# Antibody Fv design against a Microbacterium helix-turn-helix protein

Target, a helix-turn-helix protein from Microbacterium (possibly a single domain): MSPATDSAAWADFSSALGRRLQEARHDLNLTQEQVASASGISTFTYQKLENGESNPGTPANPRLHTIASLAKVLKIDIGDLVSPPPDEATAPDRRRAEV

Starting Fv, numbered sequentially along each chain: VH: EVQLQQSGAELVKPGASVKLSCTASGFSIIKRVMHWVKQRPEQGLEWIGRIHVKIGNIKYDPKFQGKATITADTSSNTAYLQLSSLTSEDTAVYYCARLGVDHYWGQGTTLTVSS VL: DIVLTQSQKFMSTSVGDRVSVTCKASQNVDRELAWYQQKPGQSPKALIYSAYRRYSGVPDRFTGSGSGTDFTLTISNVQSEDLAEYFCQQYHGEHVTFGGGTKLEIK

All structures and binding changes here were predicted by a computational model, not measured.

## The heavy-chain face and the rim

The first mutant was heavy I55->N / heavy V101->I. I55 had grazed target L28 and K75, and V101 had rested against target R19 and R20. The mutant underperformed the starting design in silico. It could not be placed reliably on the target, and either mutation may have been responsible.

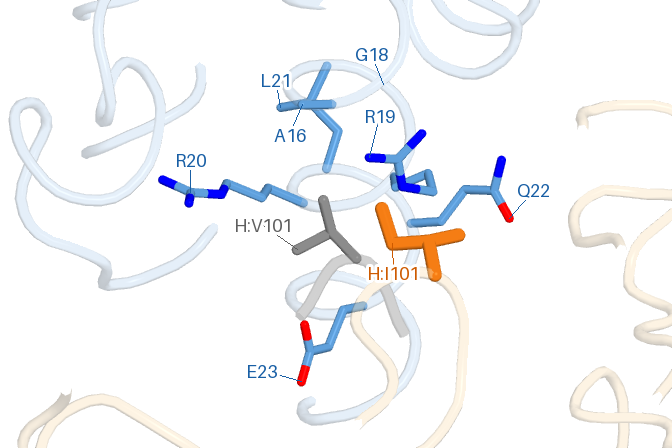
Heavy V101->I overlaid on the earlier pose near target R19 and R20, with the old side chain gray, the new one orange and target residues blue. Only one of the repeated predictions is pictured each time, with dashes for its possible hydrogen bonds; the text goes by what most predictions agree on, which may be fewer bonds.

Heavy V33->L lengthened a CDR-H1 side chain that lay against target D27. The modelled interface deteriorated. No dependable pose emerged, perhaps because leucine needed more room than D27 left.

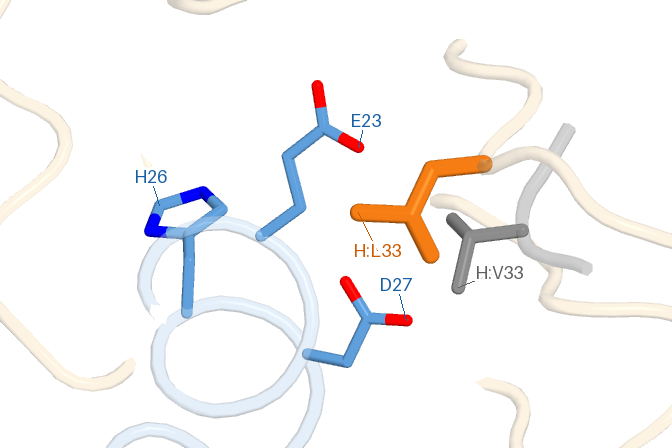
Heavy V33->L with target E23, H26 and D27.

Heavy K31->N / light Y52->T changed two rim residues, which had brushed target D80 and N51 respectively. The pair was predicted to diminish binding. The binding mode became uncertain, possibly from losing a positive charge near acidic D80, although the two mutations were not separated.

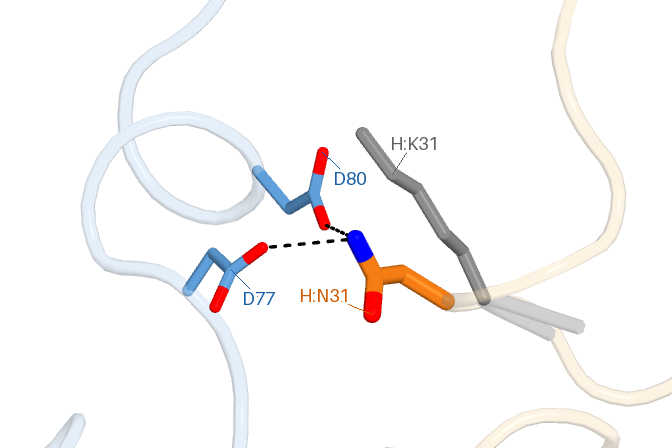
Heavy K31->N with target D77 and D80.

## Around target H26 and N29

In heavy G100->S / light E32->D, the glycine had only skimmed target E23, while the glutamate had formed a salt bridge with target R25 but sat near the like charge of target E50. The modelled interface improved greatly, and this became the best design so far. In a shifted pose, both new residues lay against target H26, with S100 hydrogen-bonded to E23 and D32 to H26. Serine supplied a hydroxyl, and the shorter acid probably eased repulsion from E50.

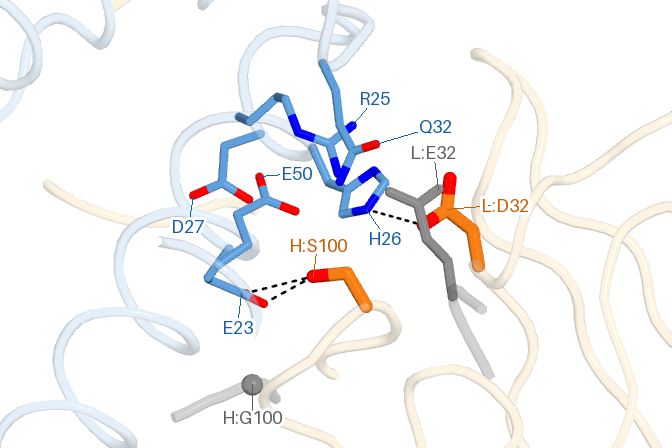
Light E32->D / heavy G100->S with target E23, R25, H26 and E50.

Next came heavy V33->A / light E94->H / light V96->W. V33 had contacted target D27, E94 had contacted target N29, and V96 had lacked a steady partner. This mutant outperformed the best design so far in silico and replaced it.

A33 and H94 made backbone hydrogen bonds with D27 and N29 respectively, and W96 lay across H26 and N29. As the pose moved, heavy R50 bonded to N29 and light D32 paired with R25, while CDR-H3 lost hydrogen bonds to E23. Alanine may have allowed a closer approach while tryptophan filled a gap.

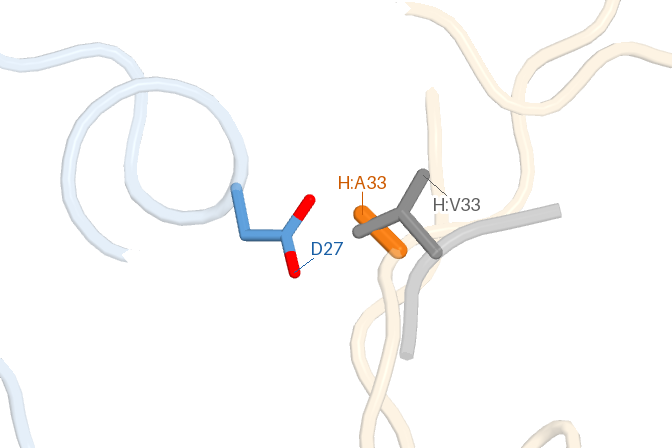
Heavy V33->A with target D27.

Light S50->A / light H92->F altered a serine hydrogen-bonded to target Q22 and a histidine lying against target T31. The mutant was expected to be a much weaker binder. It had no trustworthy pose. Alanine cannot make the serine's side-chain hydrogen bond, a plausible cause, though phenylalanine may have contributed.

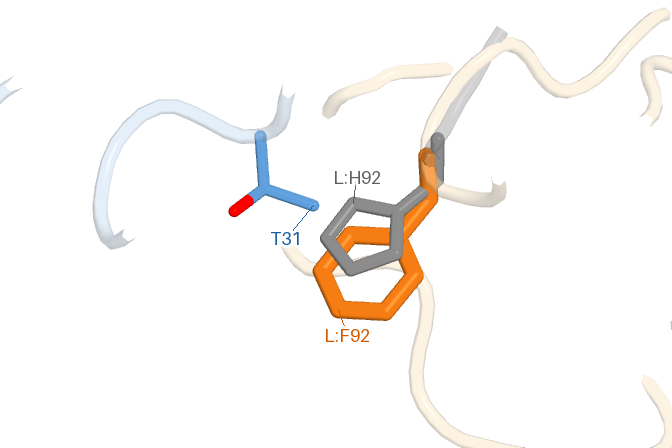
Light H92->F overlaid on the earlier pose beside target T31.

## The CDR3 loops and their neighbours

Heavy D102->R / light H92->Y reversed a negative charge close to target E23 and again changed the residue against T31. The combination was predicted to boost binding and was carried forward. In the adjusted pose, R102 formed salt bridges with target E23 and E88, heavy R98 also paired with E23, and Y92 kept the T31 contact. Turning repulsion into attraction probably helped, though neither mutation was tested alone.

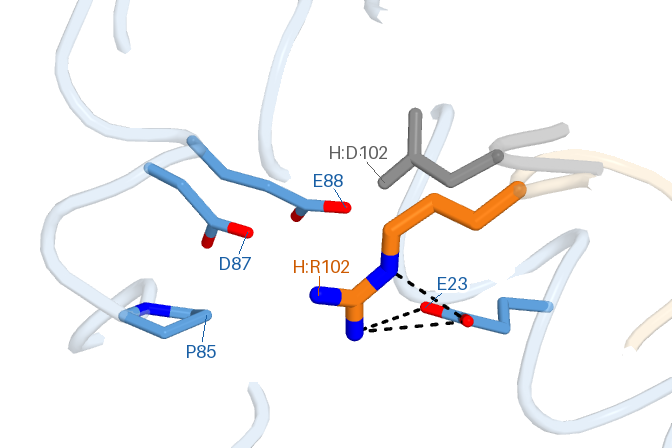
Heavy D102->R with target E23, D87 and E88.

In heavy S100->L / light Y52->H / light Y55->V, the serine had by now been hydrogen-bonded to H26, Y52 had grazed N51, and Y55 had held no steady contact. The modelled interface deteriorated sharply. L100 still touched H26 without bonding to it, while H52 and V55 remained peripheral. The pose shifted, breaking the links from light D32 to H26 and heavy R98 to E23. Leucine may have been too bulky and nonpolar for this spot.

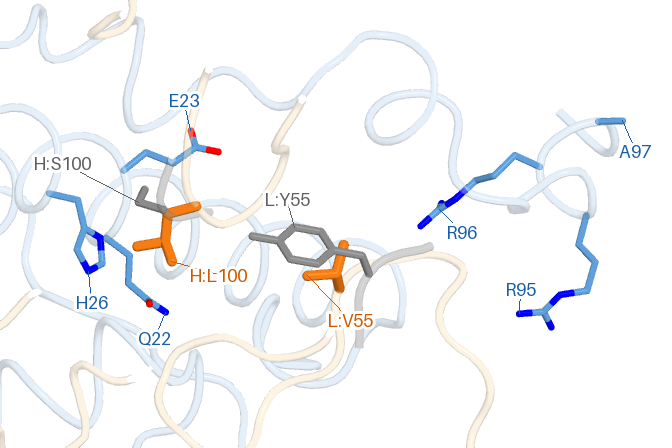
Heavy S100->L / light Y55->V with target Q22, E23 and H26.

Light G93->L added a side chain where glycine had skimmed target N29, L30 and T31. This was predicted to diminish binding greatly. No reliable pose was found, suggesting that CDR-L3 needed glycine's small size or backbone freedom.

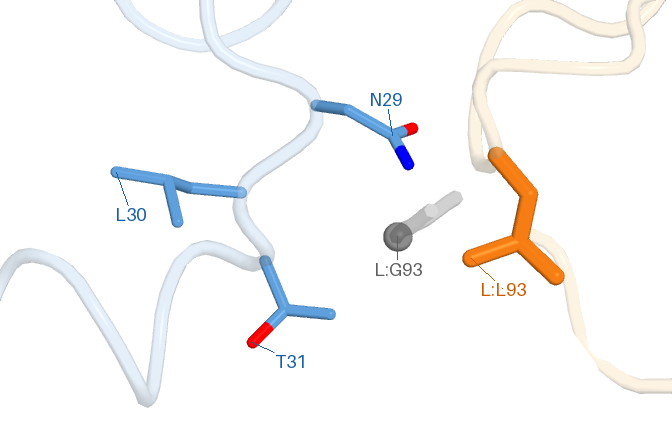
Light G93->L with target N29, L30 and T31.

Heavy R50->I / light R53->G / light G93->F replaced an arginine hydrogen-bonded to N29 and the D27 backbone, another that grazed N51, and the same glycine. The mutant underperformed in silico. In its altered pose, I50 and G53 had no steady partners, F93 only brushed N29, and heavy K54 lost its salt bridge to target D77. The missing R50 bonds and the bulk at light 93 were both plausible causes.

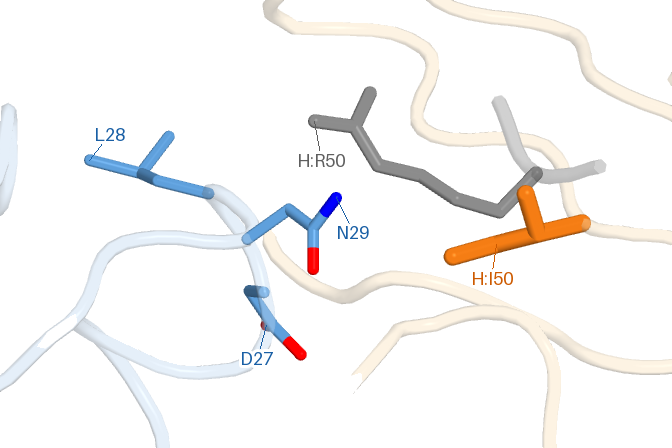
Heavy R50->I with target D27, L28 and N29.

Heavy A33->Y / heavy R102->T / light Y91->T changed residues that had touched D27, paired with E23 and E88, and lain against H26, respectively. A far weaker binder was expected. Its placement was uncertain, and crowding at D27, lost charge pairing or reduced cover over H26 could each have contributed.

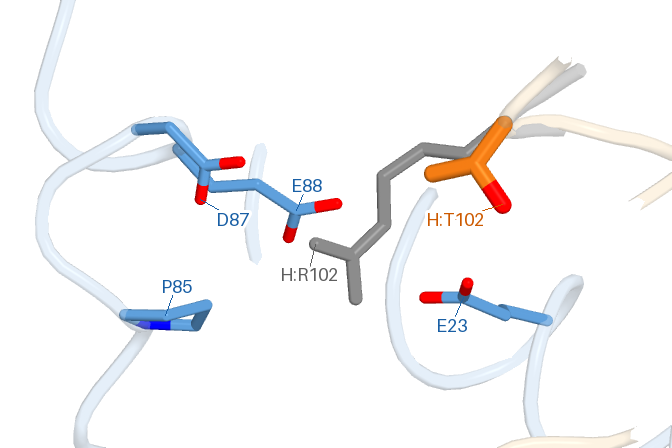
Heavy R102->T overlaid on the earlier pose near target E23 and E88.

In heavy K31->Y / light Y49->D / light G93->N, the lysine had formed a salt bridge with D80, the framework tyrosine had grazed R19 and Q22, and the glycine had skimmed N29 to T31. The modelled interface deteriorated severely. No convincing pose remained. Losing the lysine's charge or the glycine may have mattered, but the effects could not be separated.

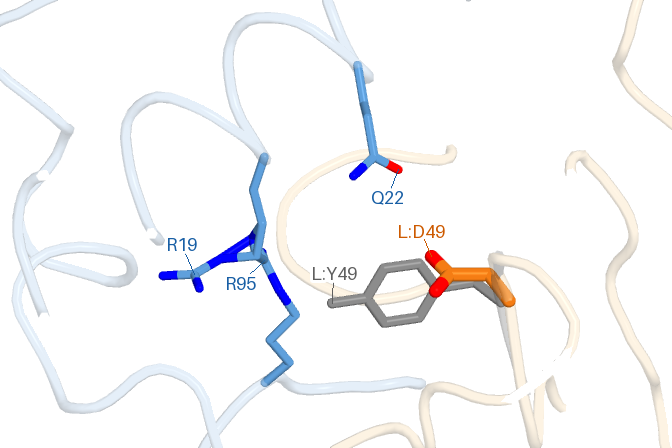
Light Y49->D overlaid on the earlier pose near target R19, Q22 and R95.

## The surface facing target Q22 to N29

Light Y91->L replaced an aromatic ring lying against H26. The mutant was expected to be a stronger binder and became the best design so far. Leucine kept that contact, and light R53 regained a hydrogen bond to the N51 backbone. A more compact hydrophobic group may have fitted better, though the contacts explained little.

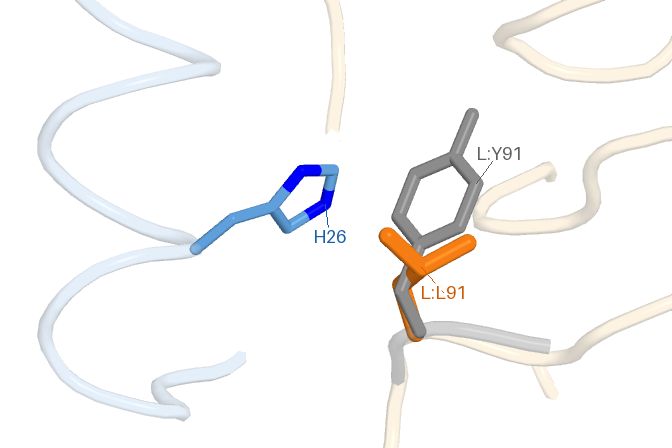
Light Y91->L with target H26.

Heavy S100->T / light D32->W changed two residues hydrogen-bonded to H26, the aspartate also having paired with R25. The mutant underperformed by a wide margin in silico. It could not be positioned reliably. Tryptophan removed the charge and added considerable bulk, a likely cause, although threonine's extra methyl group may also have crowded H26.

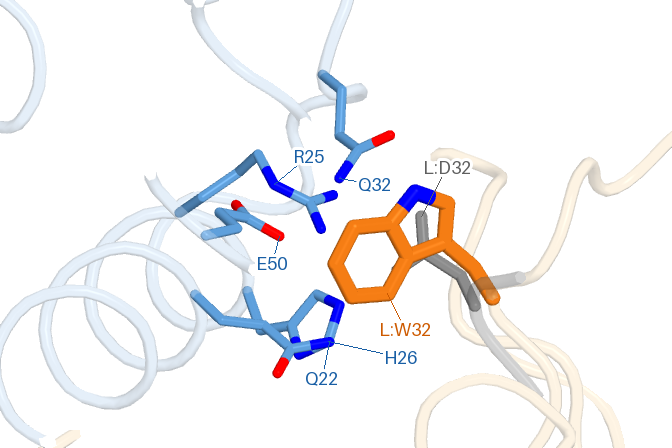
Light D32->W overlaid on the earlier pose near target R25, H26 and E50.

Heavy R98->N / light G93->H replaced a salt-bridge partner of E23 and the glycine grazing N29. Binding was predicted to diminish substantially. N98 found no steady partner and H93 only brushed N29, while a shift in pose cost heavy A33, R50 and I55 their respective contacts with D27, N29 and K75. Both the lost charge and the added side chain may have unsettled the fit.

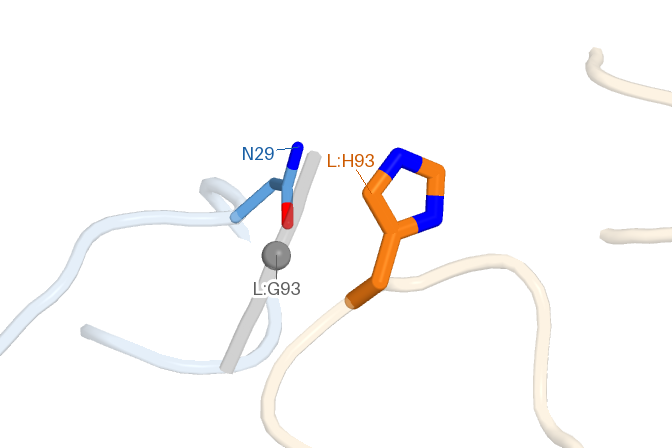
Light G93->H with target N29.

Light S50->R replaced the serine hydrogen-bonded to Q22. The modelled interface deteriorated markedly. Arginine gained a salt bridge with target E50 and a hydrogen bond to N51, but merely rested against Q22 and came close to positively charged R25. That repulsion and the lost bond apparently outweighed the gains.

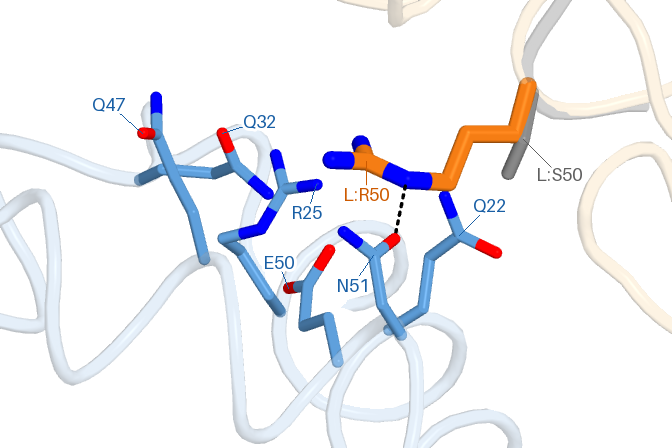
Light S50->R with target Q22, R25, E50 and N51.

## The whole interface

The best design overall carried heavy V33->A / G100->S / D102->R and light E32->D / Y91->L / H92->Y / E94->H / V96->W. It far outperformed the start in silico, with a confidently predicted interface.

Its sequence: VH: EVQLQQSGAELVKPGASVKLSCTASGFSIIKRAMHWVKQRPEQGLEWIGRIHVKIGNIKYDPKFQGKATITADTSSNTAYLQLSSLTSEDTAVYYCARLSVRHYWGQGTTLTVSS VL: DIVLTQSQKFMSTSVGDRVSVTCKASQNVDRDLAWYQQKPGQSPKALIYSAYRRYSGVPDRFTGSGSGTDFTLTISNVQSEDLAEYFCQQLYGHHWTFGGGTKLEIK

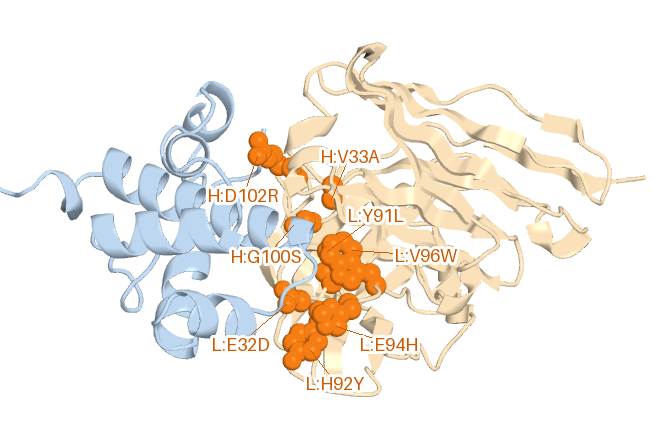
The final complex, with the target pale blue, the binder pale orange and side chains that differ from the start as orange spheres.

The predictions favored a binder centred on target Q22 to N29, though many preferences rested on combined mutations. Target H26 suited small hydrogen-bonding partners, heavy S100 and light D32, alongside hydrophobic cover from light L91 and W96. Heavy R50 and light H94 provided hydrogen bonds at N29, light S50 provided one at Q22, and aromatic light Y92 covered T31.

Matched charges were also favored: heavy R32, R98 and R102 around target E23, heavy K31 and K54 facing D80 and D77, and a short acid at light 32 for R25.

The changes to avoid, according to the predictions, were bulk at heavy 33 or 100, replacing the glycine at light 93, losing the serine at light 50, and placing like charges beside target E23, R25 or E50.